User: The target is CcmA, a bacterial protein involved in determining cell shape: MDISKTKAVIGEGAHFSGTISNAKSIEINGTVEADLEAEKVSIGPEGEFRGAIKSDLVVISGHYHGEMHAHSVWATETAQIAGEVHYQSLQMDRGAALNCRVVHNWTEDTGNSVAEPEDEDAASDDAETGDEAS

The starting binder is a nanobody: QVQLVESGGGLVQPGGSLRLSCAASGSDDTFVIMGWYRQAPGEQRESVASMLFPFKETYADSVKGRFTISRDNAKNTVALQMNSLKPEDTAVYYCHAQDTLRGRSFHYWGQGTQVTVSS

The two are predicted to dock like this:
């Protein structure tokens, strides 16, 4: 039951300090100092984030400092990351600057590889209808 | 349920411009990638332009400098501005979206919109 999902954008030049929780997605283009829990987080090239992140996916194009826990992390070519990053999947584009401790979470890896190999290998060719049954 | 709806296709003369738009309906989701593919008769579908949430843009070499992808976050849409169109740009253009949830990727496609560049 998914009735409290929210989307948020912190715009360029905005400054926010506090706690952000229960977001479905948040896009950060301004300056934020916060503890953040969201399903998807993106930090744009002009964005600056300091604090803790707990998320499913984090895409970083700007500045991050703190402790991040996410299943998937994608650092684009303009990313600057300091502190600590805990991940199961990490993609780093050329030019990304990681001055941080990176910690791979090795939990349950074998169960995923056995059960359903649909993520990376099959998904690119099977999107012909547009209706994904839940 | 997710549905991608393209608009803006049509017939245009060489050197002309078109703007394609794609809106996600039936969902409030933020997609990891949104972009455009195209397929000409007898050809394989090819990537034209894509945008990784929120700002990374990637273009096929054949369209660099002529096409611009952009995103309107308030409307959960992606657009493709196509300038200096050539006959070889004639194709069906498909909106594509990719989401990632718990490490798994999901792909969505629109129905396509025809772009025809001819004199």
């Amino acid at each position: 039951m998914d009735i409290s999902k929210t989307k948020a954008v912190i715009g360029e030049g905005a400054h926010f300090s506090g706690t952000i929780s229960n977001a479905k997605s948040i896009e950060i283009n301004g300056t934020v100092e916060a503890d953040l829990e969201a399903e998807k987080v993106s930090i744009g090239p002009e964005g600056e984030f300091r604090g803790a992140i707990k998320s499913d996916l984090v895409v970083i194009s700007g500045h991050y400092h703190g402790e991040m826990h996410a299943h998937s992390v994608w650092a684009t070519e303009t990313a600057q990351i300091a502190g600590e990053v805990h991940y199961q999947s990490l993609q780093m584009d050329r030019g990304a600057a990681l001055n941080c401790r990176v910690v791979h979470n090795w939990t349950e890896d074998t169960g995923n590889s056995v059960a359903e190999p649909e993520d990376e290998d099959a998904a690119s060719d099977d999107a012909e209808t547009g209706d994904e049954a839940s | 349920q997710v549905q991608l709806v393209e608009s803006g296709g049509g017939l245009v003369q060489p050197g002309g411009s078109l703007r394609l738009s794609c809106a996600a309906s039936g969902s409030d989701d933020t997609f990891v990638i949104m972009g455009w593919y195209r397929q000409a008769p007898g050809e394989q579908r090819e990537s034209v332009a894509s945008m990784l949430f929120p700002f990374k843009e990637t273009y096929a070499d054949s369209v660099k400098g002529r096409f611009t992808i952009s995103r309107d976050n308030a409307k959960n849409t992606v657009a493709l501005q196509m300038n200096s169109l050539k006959p070889e740009d004639t194709a069906v253009y498909y909106c594509h979206a990719q989401d990632t949830l718990r490490g798994r990727s999901f792909h969505y496609w629109g129905q396509g919109t025809q772009v025809t560049v001819s004199s």

Which site are we looking at?

Model: It spans target strands bearing charged residues such as Lys7, Glu27 and Lys40 and hydrophobic ones such as Leu57, Val59 and Trp74, along with several loops. Numbering is sequential along each chain and follows no antibody scheme. Nothing here comes from an assay; all structures and effects on binding are computed.

User: The first candidate is Tyr108Glu in the binder's CDR3. The starting design cannot be placed reliably on the target, so the tyrosine's contacts are unknown. Is binding worse or better?

Model: Neither; predicted binding is about the same. The nanobody still has no clear placement, leaving no contacts to interpret, and the starting design remains the current lead.

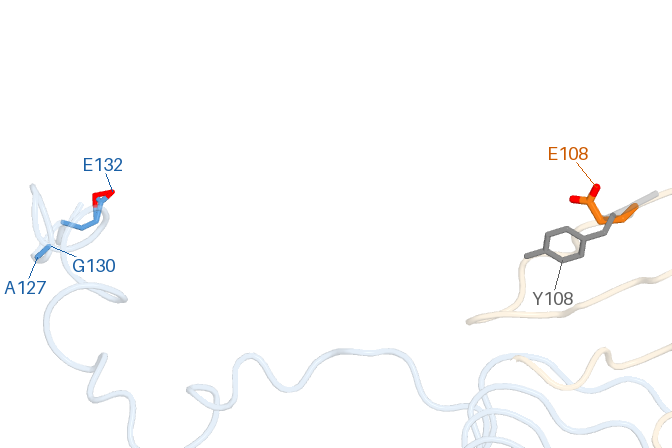
Tyr108Glu with target Ala127, Gly130 and Glu132, showing the old side chain in gray, the new one in orange and target residues in blue. Each close-up shows one of several predicted models, with close polar atoms joined by dashes; only those that persist from model to model count as bonds in the text.

User: Thr100, also in CDR3, likewise has no contacts we can assign. What happens when the binder carries Thr100Ile?

Model: Predicted binding improves greatly, and this becomes the current lead. The nanobody now adopts a definite position, with Ile100 against target Trp74. Isoleucine keeps threonine's branched shape but trades the hydroxyl for more hydrocarbon, which probably gives the loop a hydrophobic foothold.

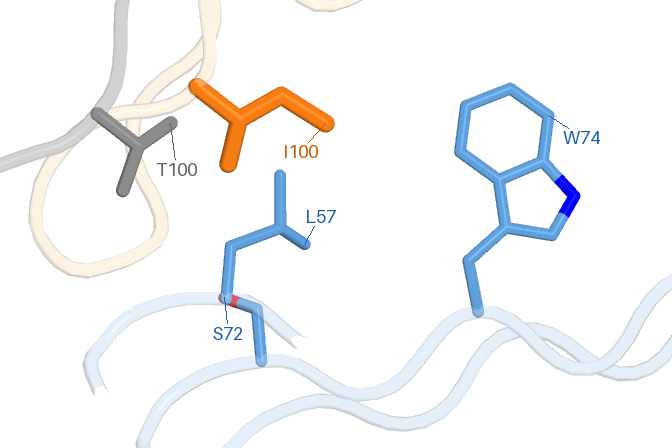
Thr100Ile with target Leu57, Ser72 and Trp74.

User: Next door, binder Asp99 forms a salt bridge with target Lys40. True or false: Asp99Arg would boost affinity.

Model: False; predicted affinity falls sharply, so Asp99 stays. With arginine, the nanobody no longer has a reliable placement. The likely cause is that an attraction to the lysine gives way to a bulky, repelling positive charge.

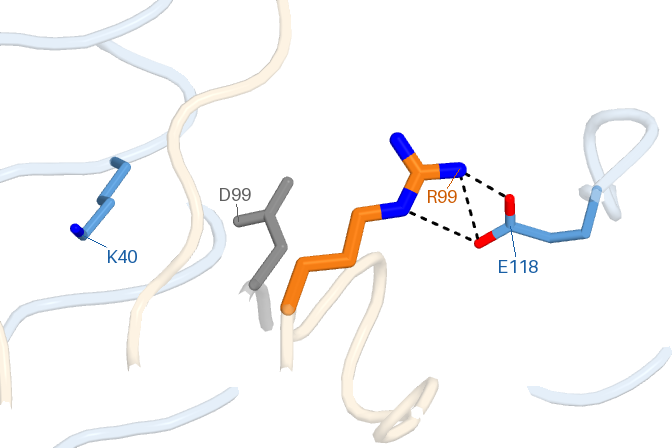
Asp99Arg with target Lys40 and Glu118.

User: In CDR2, Pro54 rests against target Glu27 and Ser42. Relative to the current lead, is the Pro54Ser variant a tighter or a looser binder?

Model: Tighter, by prediction, and the replacement is carried forward. Ser54 hydrogen-bonds to target Glu27, which proline cannot do. The binder also shifts: its Phe53 gains packing against target Lys40 and Val59 but loses a backbone hydrogen bond to Ser42, and its Val32 leaves target Leu57. The gain may reflect both the new bond and this rearrangement.

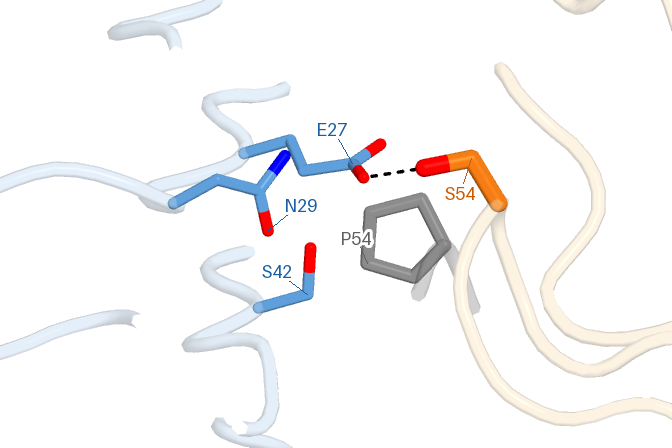
Pro54Ser with target Glu27, Asn29 and Ser42.

User: Thr30 in CDR1 makes a backbone hydrogen bond to target Lys40, while Gln98 in CDR3 has no lasting target contact. Is binding worse or better with Thr30Val/Gln98Phe?

Model: Better in the prediction, and both replacements join the current lead. Val30 keeps the backbone bond and nestles against target Lys7 and Ser25, while Phe98 finds no regular partner. As the binder moves, its Ile33 loses contact with target Trp74 and its Leu52 with target Val59. Valine's added packing is a plausible reason, but neither replacement appears alone, so neither can take the credit.

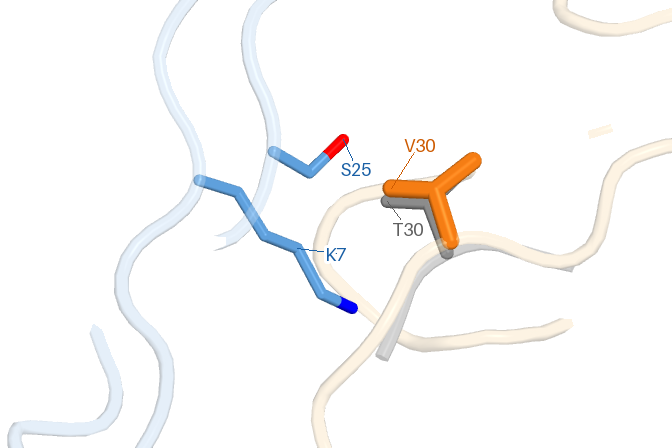
Thr30Val with target Lys7 and Ser25.

User: Leu101 in CDR3 only grazes target Asp56. What happens to binding with Leu101Ile?

Model: It is predicted to stay level, so Leu101 remains. The binder shifts, but isoleucine touches the same aspartate just as lightly. Such a marginal contact probably does little to distinguish two similar side chains.

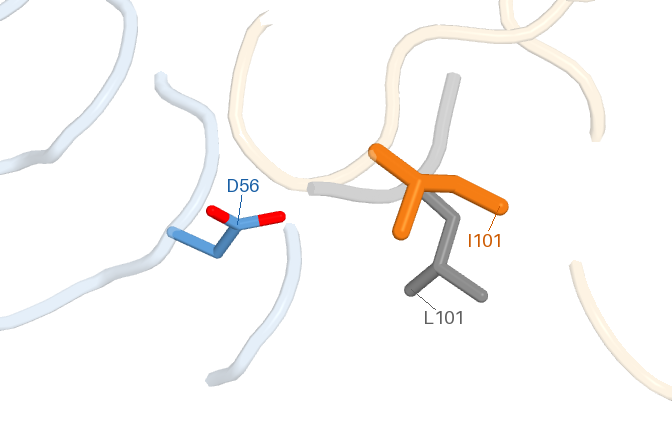
Leu101Ile with target Asp56.

User: Asp29 in CDR1 brushes target Lys7, Lys24 and Lys40. True or false: Asp29Leu would raise affinity.

Model: False; computed affinity goes down, and the current lead stands. Leu29 makes no consistent contact, although binder Val30 gains packing against target Lys40 in the shifted complex. A polar residue probably suits these lysine-rich surroundings better than a hydrophobic one with nothing to rest on.

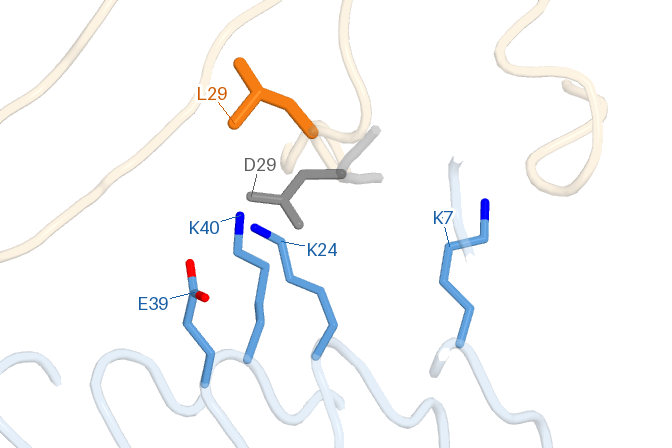
Asp29Leu with target Lys7, Lys24, Glu39 and Lys40.

User: Asp29Ser/Leu101Ile replaces both that aspartate near the target lysines and the leucine near target Asp56. Is this candidate tighter or looser than the current lead?

Model: Neither; modelled affinity roughly matches, and the pair is not kept. The binder repositions, with Ser29 hydrogen-bonding to target Lys40 and Ile101 still skimming Asp56. Since Leu101Ile alone is neutral, serine seems an adequate substitute, suggesting that position 29 needs polarity more than charge.

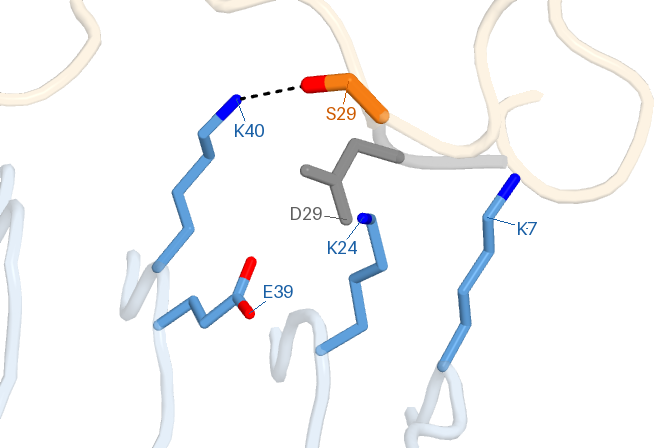
Asp29Ser with target Lys7, Lys24, Glu39 and Lys40.

User: Ser105 in CDR3 lightly touches target Asp119, Glu120 and Asp121. Is binding worse or better with Ser105Glu?

Model: Neither; the prediction is essentially unchanged, and serine stays. The binder shifts and Glu105 holds no steady contact. Repulsion from that acidic stretch may be avoided because the glutamate and the target loop can move apart.

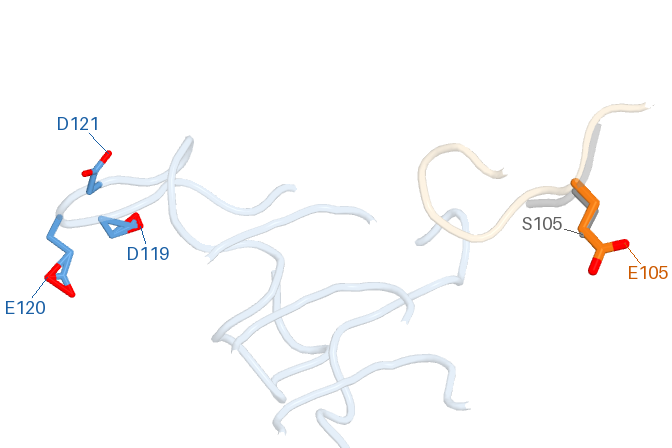
Ser105Glu with target Asp119, Glu120 and Asp121.

User: Asp28 in CDR1 lies against target Lys5. What happens when the binder carries Asp28Asn?

Model: Binding is expected to stay level, so the current lead keeps Asp28. In the shifted complex, asparagine makes only glancing contact with target Thr6, Lys7 and Lys24. This suggests that neither the negative charge nor the Lys5 contact is essential.

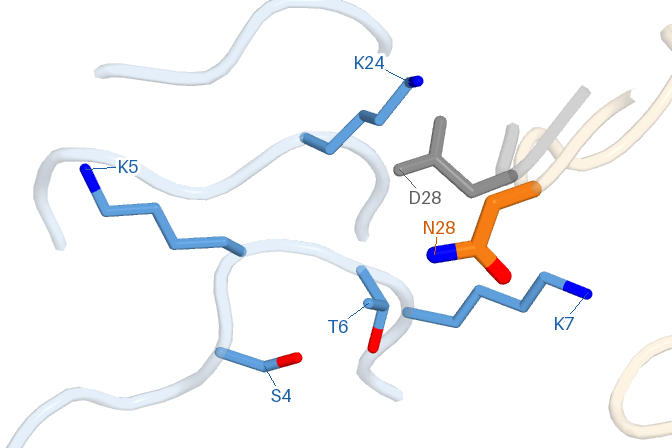
Asp28Asn with target Lys5, Thr6, Lys7 and Lys24.

User: Arg102 in CDR3 has a backbone hydrogen bond to target Asp56. True or false: Arg102Glu would boost affinity.

Model: False; predicted affinity stays level, and arginine is retained. Glu102 makes the same bond despite a shift of the binder. A backbone interaction need not depend on the side chain, which may be why reversing the charge is tolerated.

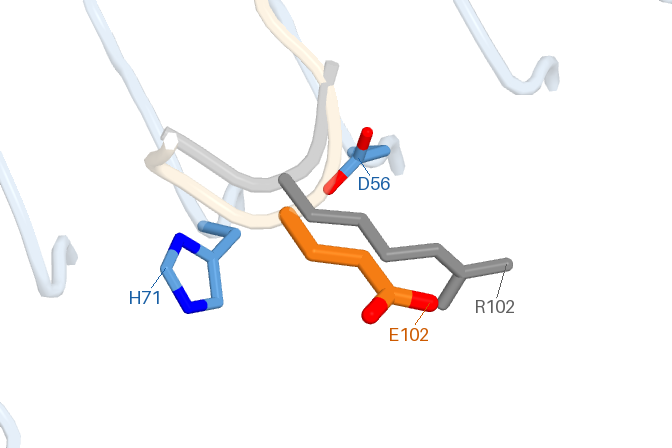
Arg102Glu with target Asp56 and His71.

User: Return to binder Asp99 and its salt bridge with target Lys40. Is the Asp99Glu variant tighter or looser than the current lead?

Model: Neither; computed affinity is about equal, so aspartate stays. The binder adjusts and the longer glutamate preserves the bridge. Taken with the arginine result, this implies that charge matters more here than exact length.

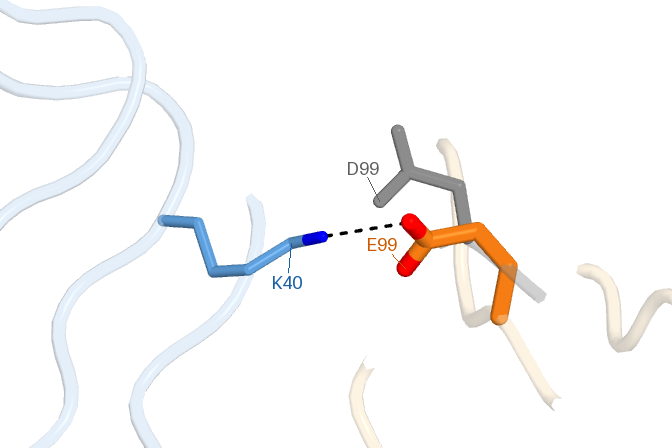
Asp99Glu with target Lys40.

User: Thr58 in CDR2 has no persistent contact with the target. Is binding worse or better with Thr58Asn?

Model: Neither, according to the prediction, and the current lead is unchanged. The binder shifts, but asparagine is equally unengaged, so one small polar residue seems to serve as well as the other.

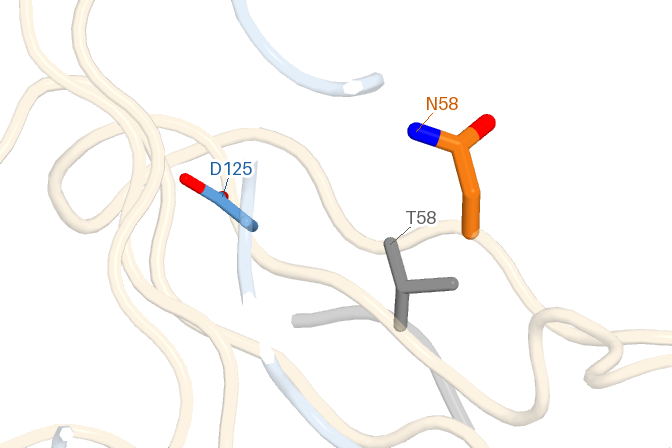
Thr58Asn with target Asp125.

User: What happens to binding when that same unengaged threonine undergoes the replacement Thr58Tyr?

Model: Predicted binding deteriorates severely, so Thr58 stays. The binder moves, and tyrosine just reaches target Thr76 and Asp93. Those faint contacts do not explain so large a loss. Given that asparagine is tolerated, the ring's bulk may disturb how CDR2 sits.

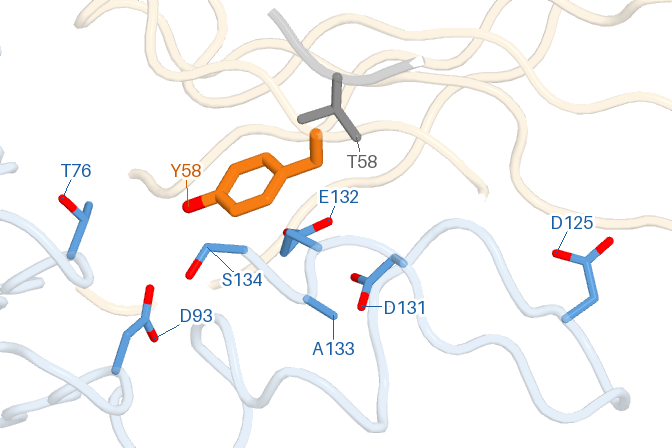
Thr58Tyr with target residues including Thr76, Asp93 and Asp125.

User: Phe98 in the current lead's CDR3 has no stable target contact. True or false: Phe98Tyr would increase affinity.

Model: False; modelled affinity holds level, and phenylalanine remains. The binder shifts and Tyr98 grazes target Trp74, but the added hydroxyl apparently contributes little.

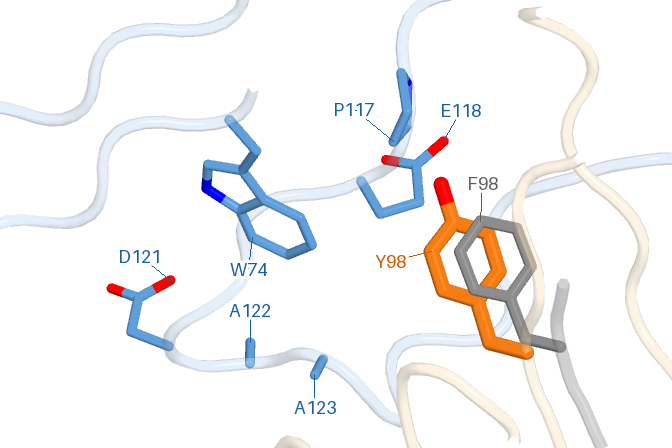
Phe98Tyr with target residues including Trp74, Asp121 and Ala122.

User: Which design comes out best overall?

Model: The one carrying Thr30Val/Pro54Ser/Gln98Phe/Thr100Ile, which is predicted to bind far better than the start and has a confidently modelled interface.

Its sequence is: QVQLVESGGGLVQPGGSLRLSCAASGSDDVFVIMGWYRQAPGEQRESVASMLFSFKETYADSVKGRFTISRDNAKNTVALQMNSLKPEDTAVYYCHAFDILRGRSFHYWGQGTQVTVSS

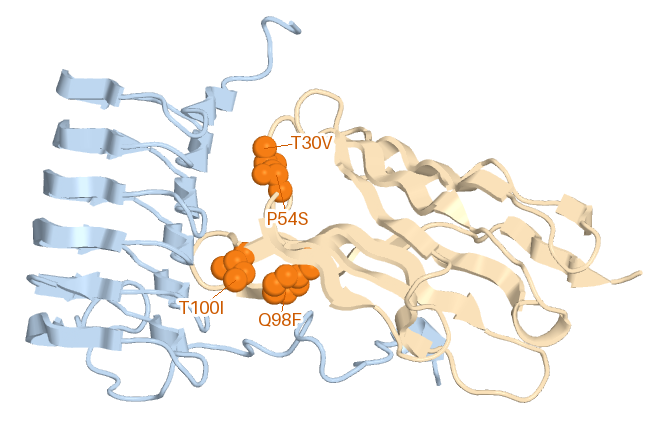
The whole final complex, with the target in pale blue, the binder in pale orange and side chains that differ from the start as orange spheres.

User: What does this target want from a binder?

Model: The predictions favor hydrophobic packing across its strands, supported by well-placed polar partners. In CDR3, that means an acidic residue at 99 for target Lys40 and a hydrophobic one such as isoleucine at 100. In the final complex Ile100 sits on target Leu57, while binder Val32 and Leu52 cover target Trp74.

In CDR2, they favor a small hydrogen-bond donor at 54 for target Glu27. On either side, the binder's aromatic Phe53 and Phe55 pack around target Ser42, and its Lys56 forms a salt bridge with target Glu77, though no candidate tests these three. In CDR1, they favor a polar residue at 29 and valine at 30 against target Lys7 and Ser25, with the valine's benefit seen only alongside binder Phe98. Framework Asn73 and Asn76 add hydrogen bonds to target Lys7.

The replacements to avoid, on these predictions, are a positive charge at binder position 99, a hydrophobic residue like leucine at 29 and a bulky ring like tyrosine at 58. Those tried at 28, 101, 102 and 105 make little predicted difference.